# Shaping an antibody against a glutaredoxin family protein

A lone tryptophan sits at the end of a helix in the target, a glutaredoxin family protein from Actinomycetota. The site around it includes a second helix and an arginine-rich tail.

Target sequence: MASRVVFYTKPGCHLCDDARGLLDAWAVPYEVVESDPRYELRVPVVELDGAVIAEAPIDERALARELGVRRRNSV

Starting antibody Fv: VH: EVQLVQSGAEVKKPGESLKISCKGSGYTFTQNFIGWVRQMPGKGLEWMGVILPPSDFTRYSPSFQGQVTISADKSISTAYLQWSSLKASDTAMYYCARVRLDSTPDDIDYYMDVWGKGTTVTVSS VL: QSVLTQPPSASGTPGQRVTISCSGSSSNIGDDDVYWYQQLPGTAPKLFIYRNNERPSGVPDRFSGSKSGTSASLAISGLRSEDEADYYCAADKGLLLIWVFGTGTKVTVL

The predicted pose of the binder on its target:
Amino acid sequence: MASRVVFYTKPGCHLCDDARGLLDAWAVPYEVVESDPRYELRVPVVELDGAVIAEAPIDERALARELGVRRRNSV
Amino acid sequence: EVQLVQSGAEVKKPGESLKISCKGSGYTFTQNFIGWVRQMPGKGLEWMGVILPPSDFTRYSPSFQGQVTISADKSISTAYLQWSSLKASDTAMYYCARVRLDSTPDDIDYYMDVWGKGTTVTVSS
Amino acid sequence: QSVLTQPPSASGTPGQRVTISCSGSSSNIGDDDVYWYQQLPGTAPKLFIYRNNERPSGVPDRFSGSKSGTSASLAISGLRSEDEADYYCAADKGLLLIWVFGTGTKVTVL
């Protein structure tokens, strides 16, 4: 069962473009929503299954962990 | 037989521009990443940045952001490293490397598995 | 600005075991895999260890890697004269495509 990732962005957002490129590099499937009024001043925003897991300023290392792209060495 | 063929040695003066190349063969260029590594004379390896040819997305080490341009021409399977104005401190060996995406059920990894032979760049007055 | 710290040199006689440390922090080695590269004099680096302890095809099994906490180690058992080279550890900072190399270790065979 695949998790649902939603990426919120807006036109001219360079930080959004960089975060989106990283999601692409990680091969994470995601849906794009542009100019959502809830997040206009907070983009980039990433939701996982309806919960916000990252927003500006994005901690990219933490985002990788939340999305499960980061190797886990724990039991 | 994966190969990365780099352009020949360069001797330049400060202030000149330069674009060096890295041509991939023996694999699908657009399904792999190309990274660039600097090695100054007698020094260790330094990561400069990477390009993702499918999207042209680039990511630079903070030390090199704004100092160089990484680009690619997918039609000829070639990545480039470019300076608009060389400095004497740019004197170094420059390697390109294929950064392979390796996915397992439990993880995703990126690592440099194939390296070019390097391009020597000498910048002196 | 992160760096992975390695001893500048290590040495041994043929047949001995040489171990090279790679020390980092929680922000690079702690959650990330460690890779090792051999660089023979005048040549490009070559991947010797990936994913902390795996060897590519063609790398002798006398090379082994390990990782514990924020440290990693490369061991060369049965040291041979052809092992004389520089060795670098490396990690990708949290899969950010910003690699960090170790400071490098020159291995000398006495």
């Amino acid at each position: 069962m695949a998790s649902r990732v939603v990426f919120y962005t807006k036109p001219g957002c360079h930080l959004c473009d960089d975060a989106r490129g990283l999601l692409d590099a990680w091969a994470v499937p995601y849906e794009v929503v542009e100019s959502d009024p809830r997040y206009e001043l907070r983009v980039p925003v990433v939701e996982l299954d309806g919960a916000v897991i990252a927003e500006a300023p994005i901690d990219e290392r933490a985002l990788a962990r939340e999305l499960g792209v980061r190797r886990r060495n724990s039991v | 037989e994966v190969q990365l063929v780099q352009s020949g040695a360069e001797v330049k003066k400060p202030g000149e521009s330069l674009k060096i190349s890295c041509k991939g063969s023996g694999y699908t260029f657009t399904q792999n990443f190309i990274g660039w590594v600097r090695q100054m004379p007698g020094k260790g390896l330094e990561w400069m940045g990477v390009i993702l040819p499918p999207s042209d997305f680039t990511r630079y080490s903070p030390s090199f952001q704004g100092q160089v341009t990484i680009s690619a021409d997918k039609s000829i399977s070639t990545a480039y490293l470019q300076w608009s104005s060389l400095k004497a401190s740019d004197t170094a060996m420059y390697y390109c490397a294929r950064v392979r995406l390796d996915s397992t059920p439990d993880d995703i990894d990126y690592y440099m598995d194939v390296w070019g032979k390097g391009t020597t760049v000498t910048v002196s007055s | 600005q992160s760096v992975l710290t390695q001893p500048p040199s290590a040495s041994g006689t043929p047949g001995q075991r040489v171990t090279i440390s790679c020390s980092g922090s929680s922000s690079n080695i702690g959650d990330d895999d460690v890779y090792w590269y051999q660089q023979l004099p005048g040549t490009a680096p070559k991947l010797f260890i990936y994913r902390n302890n795996e060897r590519p095809s063609g790398v002798p099994d006398r090379f082994s890697g390990s990782k514990s906490g924020t440290s990693a180690s490369l061991a060369i058992s049965g040291l041979r004269s052809e092992d004389e080279a520089d060795y670098y550890c490396a990690a990708d900072k949290g899969l950010l495509l910003i690699w960090v190399f170790g400071t490098g270790t020159k291995v000398t065979v006495l």

Every structure and binding effect described here is computed, and none is measured. Antibody residues are marked heavy or light, and all others belong to the target. Numbering runs sequentially along each chain.

At the start, heavy I108 and light L95 lie against the tryptophan, W26, while heavy Y110 hydrogen-bonds to the backbone of A25 and W26. Heavy F57 rests on the same helix, and heavy R59 forms salt bridges with D18 and E60. Each round applies swaps to the working design, the best so far.

## Round 1

Light D31→Y, D33→Y and L97→F leave predicted affinity about level. The antibody takes a different pose, with light Y31 of CDR-L1 hydrogen-bonding to D59, whereas the aspartate grazed the tail. Light position 33 still has no lasting contact, and light 97 stays peripheral. The added rings find little to cover, and the starting design is kept.

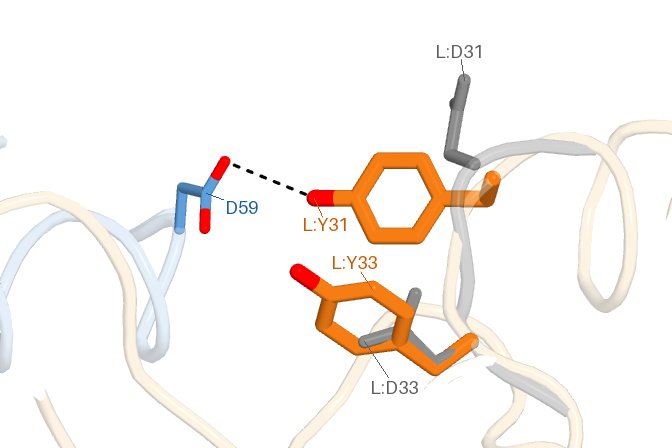
Light D31→Y and D33→Y near target D59, with the old binder laid onto the new pose, old side chains gray, new ones orange and target residues blue. In every panel, a dashed line is a polar contact in that particular model; the description keeps to bonds found in a majority of the models.

## Round 2

The predicted effect of heavy D107→Q with light N28→Q and D33→Q is neutral. In a shifted pose, heavy position 107 of CDR-H3 trades a hydrogen bond to the R71 backbone for packing against R72. Light Q33 reaches the R72 backbone, but light D32 loses its salt bridge to R61. These exchanges seem to cancel, and nothing is carried forward.

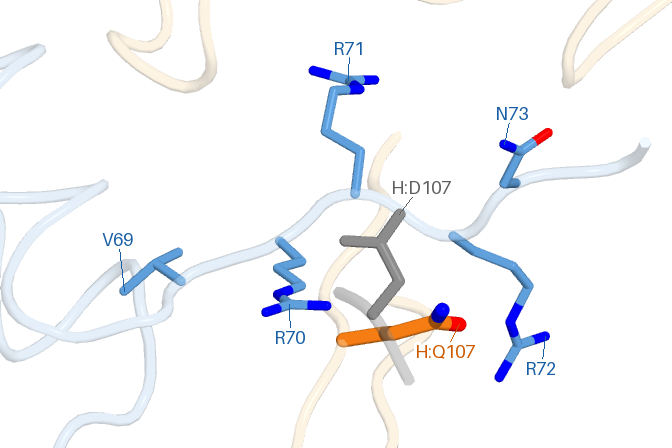
Heavy D107→Q beside target residues V69 to N73.

## Round 3

Heavy R59→S with light S27→G and G94→P brings a large predicted loss. The variant cannot be placed reliably, so its contacts are unknown. Serine cannot reproduce the salt bridges from heavy R59 in CDR-H2 to D18 and E60, while glycine and proline alter loop flexibility. Either could contribute.

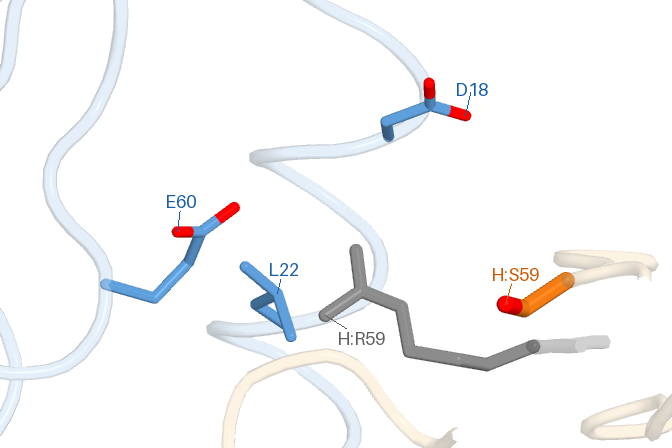
Heavy R59→S with target D18, L22 and E60.

## Round 4

Heavy L101→R and Y110→F with light L95→Y bring a large predicted gain, and all three enter the working design. Heavy F110 gives up the tyrosine's hydrogen bonds but lies against W26 as well as A25. Light Y95 in CDR-L3 keeps its backbone bond to W26, and its packing moves from W26, V69 and R70 to A64 and R70. Heavy R101 just reaches the helix end. A nonpolar ring plausibly suits the tryptophan, although no swap can be credited alone.

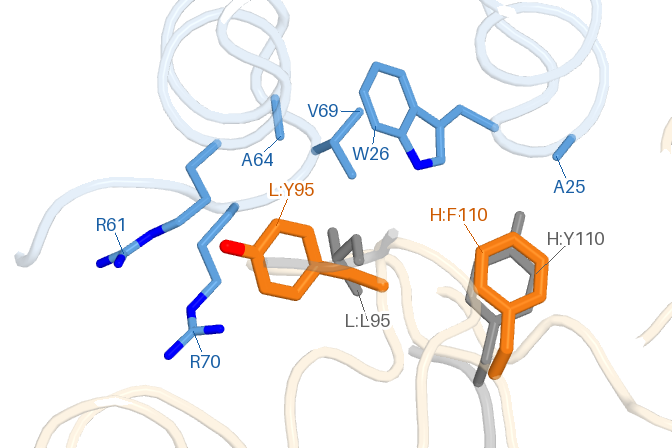
Light L95→Y and heavy Y110→F around target A25, W26, A64 and R70.

## Round 5

With heavy F57→Y, R59→K and D107→Y, predicted affinity falls sharply. Heavy Y57 covers the same helix residues as before, and heavy position 107 moves from R70 to R72. Heavy K59 holds E60 but loses D18, perhaps because lysine lacks the broad guanidinium group that lets arginine span two carboxylates. The round 4 design stays.

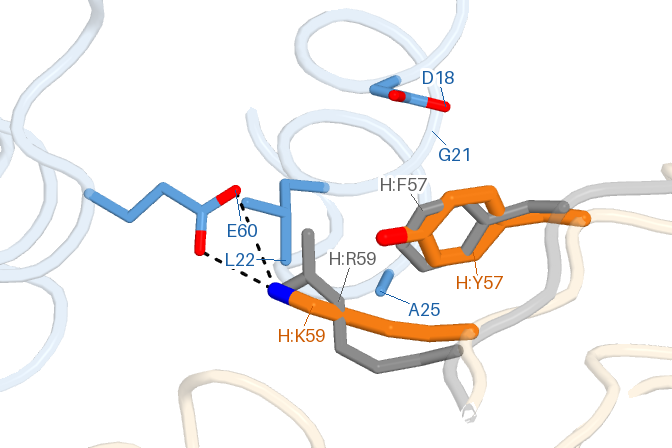
Heavy F57→Y and R59→K against target D18, G21, L22 and E60.

## Round 6

The variant with heavy F57→R, heavy D107→S and light L96→N is inferior by the score. Heavy R57 pairs with D24, but leaves D18 and L22 and approaches the like charge of R20. Light N96 hydrogen-bonds to E60 while losing the leucine's contact with W26, and heavy S107 only skims the tail. The new polar contacts apparently fail to repay the lost packing.

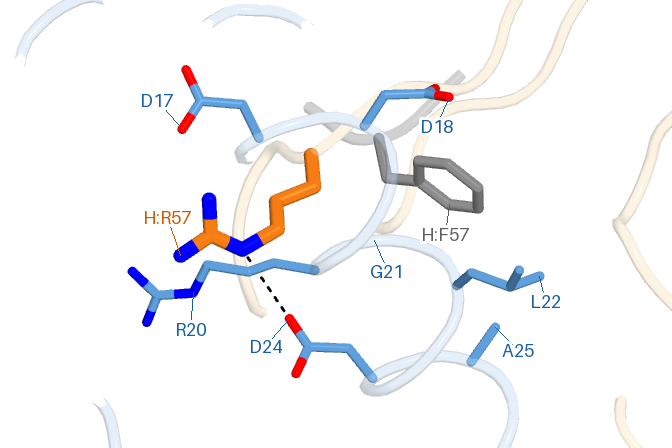
Heavy F57→R among target D18, R20, G21, L22 and D24.

## Round 7

Heavy R59→K and D107→L have a negative predicted effect. Lysine again keeps only the E60 bridge, and leucine meets R72 instead of R70. As the pose shifts, heavy D106 and I108 lose their main-chain hydrogen bonds to R71 and V69. Looser pairing between CDR-H3 and the tail may therefore add to the cost.

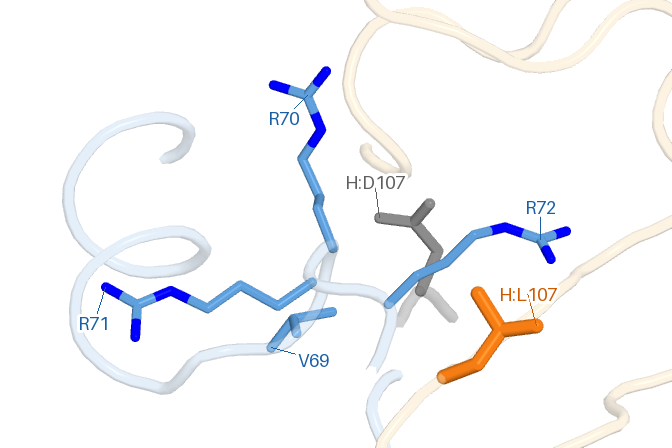
Heavy D107→L along target residues V69 to R72.

## Round 8

Predicted affinity falls with heavy D107→E and light L96→H. Glutamate preserves the charge but only brushes R70, against which the shorter aspartate rested. Histidine, like the earlier asparagine, gains a hydrogen bond to E60 and loses W26. This suggests that light position 96 is better used for nonpolar packing, though neither round isolates it.

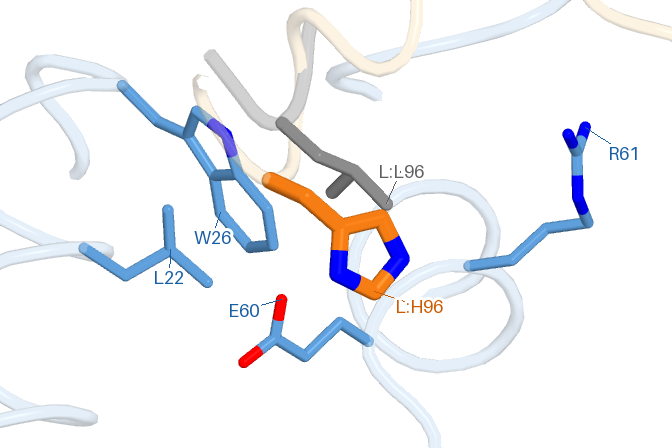
Light L96→H with target L22, W26, E60 and R61.

## Round 9

Heavy D106→E and light Y95→W give a predicted loss. The glutamate adds a salt bridge and a main-chain bond to R72, and the tryptophan keeps the tyrosine's contacts while reaching R61. Heavy F110 does slip off A25, but the contacts offer no clear explanation.

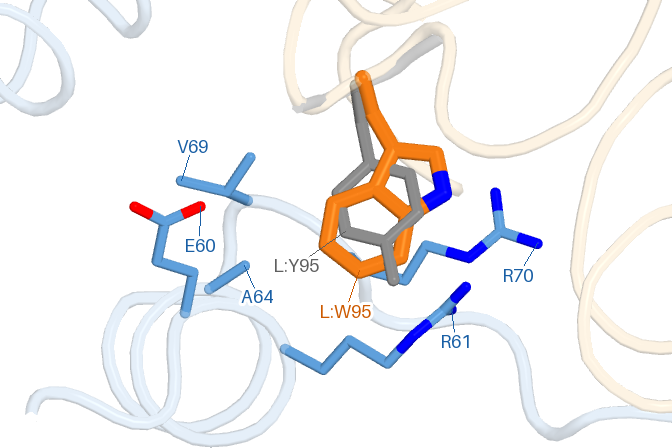
Light Y95→W near target R61, A64 and R70.

## Round 10

Heavy F33→L and light K93→E give a predicted gain, and both join the working design. Light K93 in CDR-L3 held a positive charge beside R61, and glutamate turns that repulsion into a salt bridge. Light L96 also settles against R61. Heavy position 33 in CDR-H1 loses its contact with A25, so the charge reversal is the more obvious explanation, but it is not tested alone.

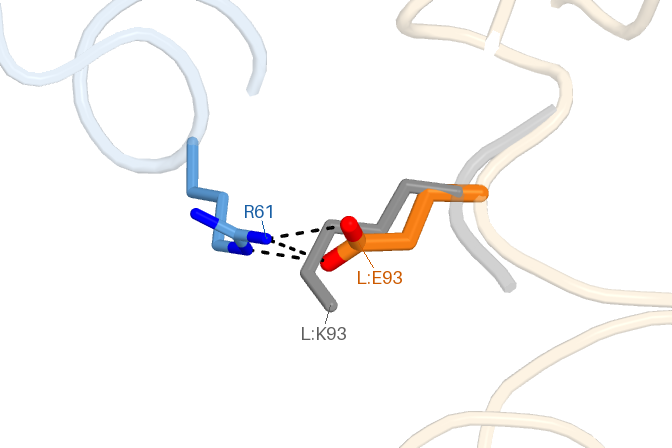
Light K93→E facing target R61.

## Round 11

For heavy D56→N, heavy R100→Y and light D32→N, the predicted effect is negative. Light position 32 loses its salt bridge to R70, and neighbouring light D31 loses its backbone bond to the same residue. CDR-L1 appears to loosen its hold on the tail. Neither heavy position has lasting target contact before or after, though indirect effects are possible.

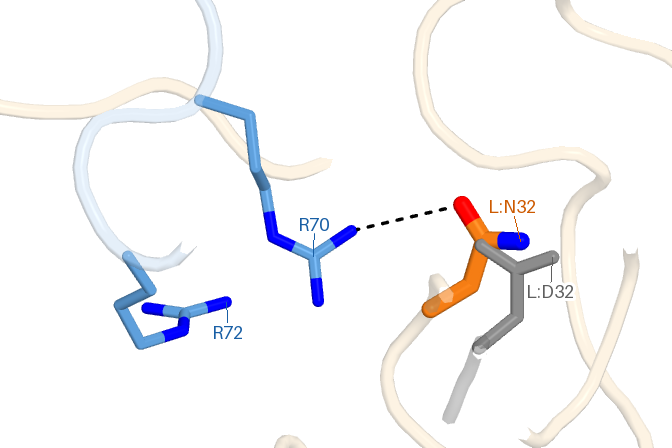
Light D32→N near target R70 and R72.

## Round 12

Predicted affinity rises with light D31→N, D32→N and I98→K, and the working design takes all three. Light N31 keeps its backbone bond to R70, loses the one to R72, and reaches S74 and the V75 backbone. Light N32 this time hydrogen-bonds to R70, so its behaviour depends on context. Engaging the tail's tip may outweigh the like charge that light K98 brings near R61.

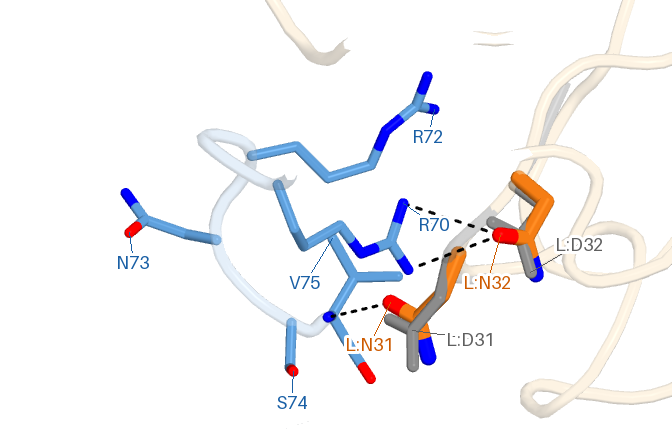
Light D31→N and D32→N along target R70, R72, S74 and V75.

## Round 13

Heavy P105→K, D107→M and I108→Y make a design that is inferior by the score. Heavy Y108 preserves the isoleucine's contacts with W26 and V69. Methionine, however, cannot form the salt bridges that heavy D107 now makes with R70 and R72, and heavy positions 104 and 105 lose their backbone bonds to R71. A more positive loop probably suits this basic tail poorly.

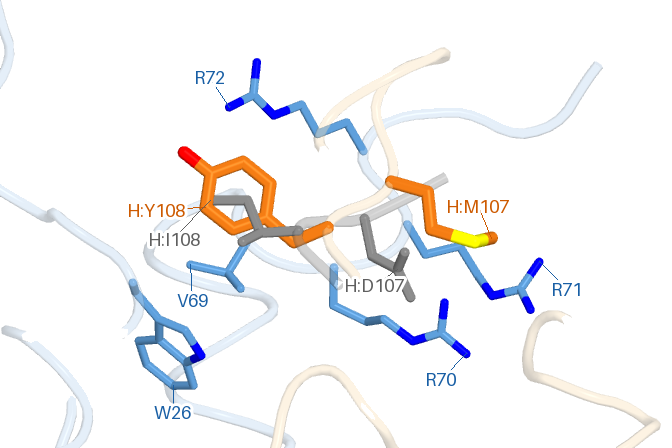
Heavy I108→Y and D107→M beside target W26 and V69 to R72.

## Round 14

Heavy T104→D and F110→Y with light Y95→I produce a large predicted loss. Heavy Y110 bonds to the A25 backbone but stops packing against A25 and W26, while light I95 exchanges V69 and R70 for W26. Heavy D104 gains a salt bridge to R72, yet the pose shifts and CDR-H3 loses its backbone bonds to R71. The cost could arise at either the tryptophan or the tail.

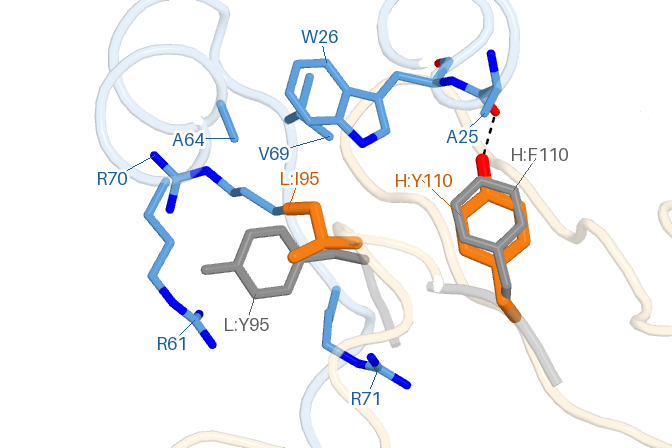
Light Y95→I and heavy F110→Y around target A25, W26, A64, V69 and R70.

## Round 15

The predicted effect of heavy F110→Y and light N31→S is strongly negative. Tyrosine here keeps the ring's packing and adds hydrogen bonds to the target backbone, but heavy R101 again loses W26. Light S31 lets go of R70, S74 and V75. Two large losses now share heavy Y110, which suggests that its hydroxyl is unwelcome, although both also weaken contact with the tail.

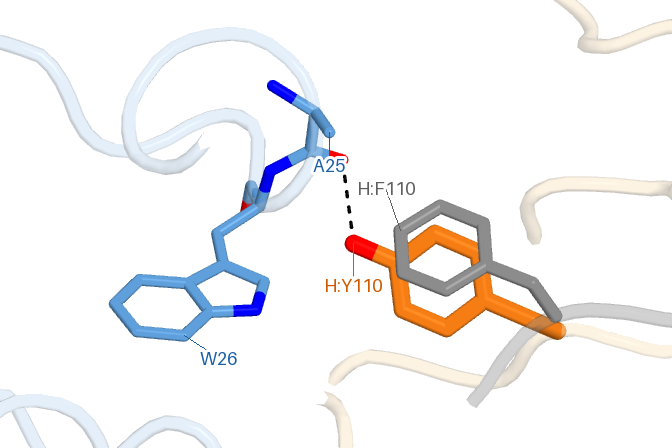
Heavy F110→Y against target A25 and W26.

## Round 16

Heavy D106→L and light G30→F make no appreciable difference to predicted affinity and are not kept. Leucine retains the main-chain bonds to R71 and R72 and the packing against R72, as expected of a position that works largely through its backbone. Light F30 lies more fully against V75 than glycine did, without evident benefit.

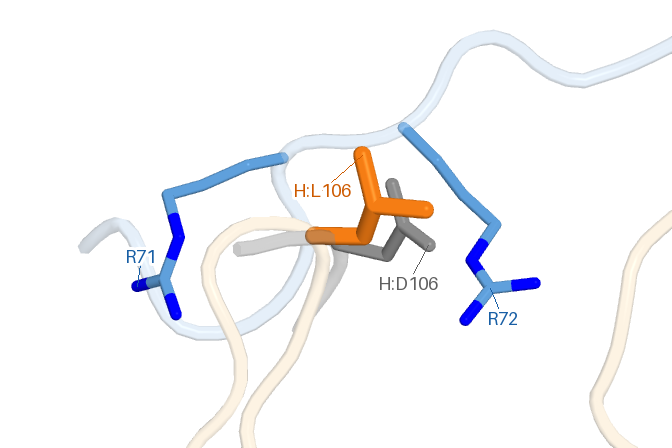
Heavy D106→L beside target R71 and R72.

## Round 17

With light N32→L, L96→M and L97→M, the design is far inferior by the score. Leucine cannot replace the asparagine's hydrogen bond to R70, and light N31 loses its own bond there. Light M96 keeps R61 but leaves E60. Closer contact between light M97 and A25 apparently does not compensate.

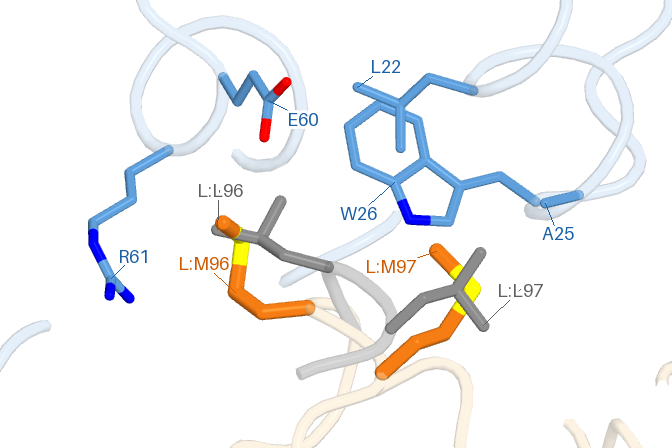
Light L96→M and L97→M among target A25, W26, E60 and R61.

## Round 18

Predicted affinity falls steeply with heavy P105→V and light D33→E and L97→D. No dependable pose emerges, so explanations are tentative. In the working design, heavy P105 bonds through its backbone to R71, light D33 pairs with R72, and light L97 borders L22 and A25. Removing proline may loosen the loop, and a carboxylate may be costly beside that nonpolar surface.

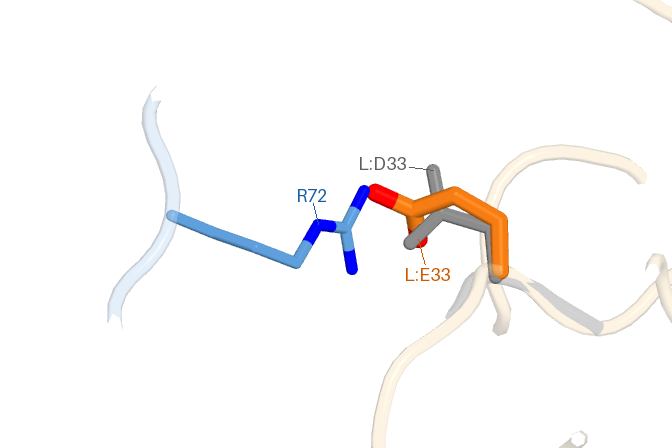
Light D33→E near target R72, with the variant laid onto the earlier design's pose.

## The resulting design

The round 12 design is the best overall, far superior to the start by the score and with a confidently predicted interface. It carries heavy F33→L, L101→R and Y110→F, and light D31→N, D32→N, K93→E, L95→Y and I98→K.

Final sequence: VH: EVQLVQSGAEVKKPGESLKISCKGSGYTFTQNLIGWVRQMPGKGLEWMGVILPPSDFTRYSPSFQGQVTISADKSISTAYLQWSSLKASDTAMYYCARVRRDSTPDDIDFYMDVWGKGTTVTVSS VL: QSVLTQPPSASGTPGQRVTISCSGSSSNIGNNDVYWYQQLPGTAPKLFIYRNNERPSGVPDRFSGSKSGTSASLAISGLRSEDEADYYCAADEGYLLKWVFGTGTKVTVL

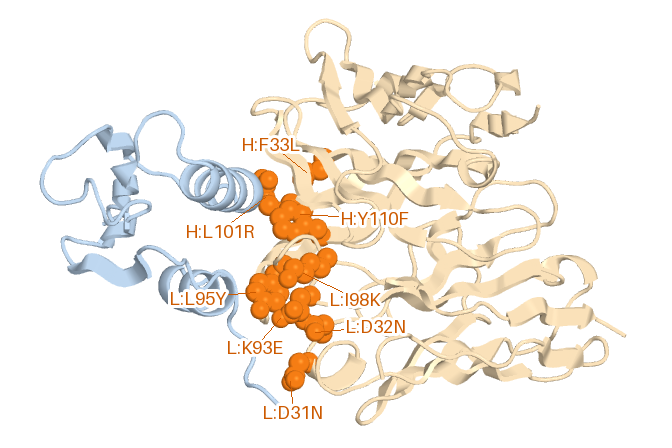
The final complex, with the target pale blue, the binder pale orange and side chains that differ from the start as orange spheres.

## What this target wants from a binder

Because the swaps come in groups, preferences at single positions are inferences. Around W26, the predictions favor close packing: phenylalanine at heavy 110, a hydrophobic residue at heavy 108, and arginine at heavy 101 lying against the tryptophan. Tyrosine at light 95 links this patch to A64 and the tail.

Along the helices, they favor phenylalanine at heavy 57 and leucine at light 96, flanked by complementary charges: arginine at heavy 59 for E60 and glutamate at light 93 for R61.

At the tail, they favor backbone hydrogen bonds from heavy 104 to 106 and 108, aspartates at heavy 107 and light 33 facing the arginines, and asparagines together at light 31 and 32.

The designs to avoid, by these predictions, restore the hydroxyl at heavy 110, shorten heavy R59, put polar residues at light 96, or give up hydrogen bonds to R70 and R71. An added salt bridge or hydrogen bond is seldom favored when existing packing or backbone pairing is lost with it.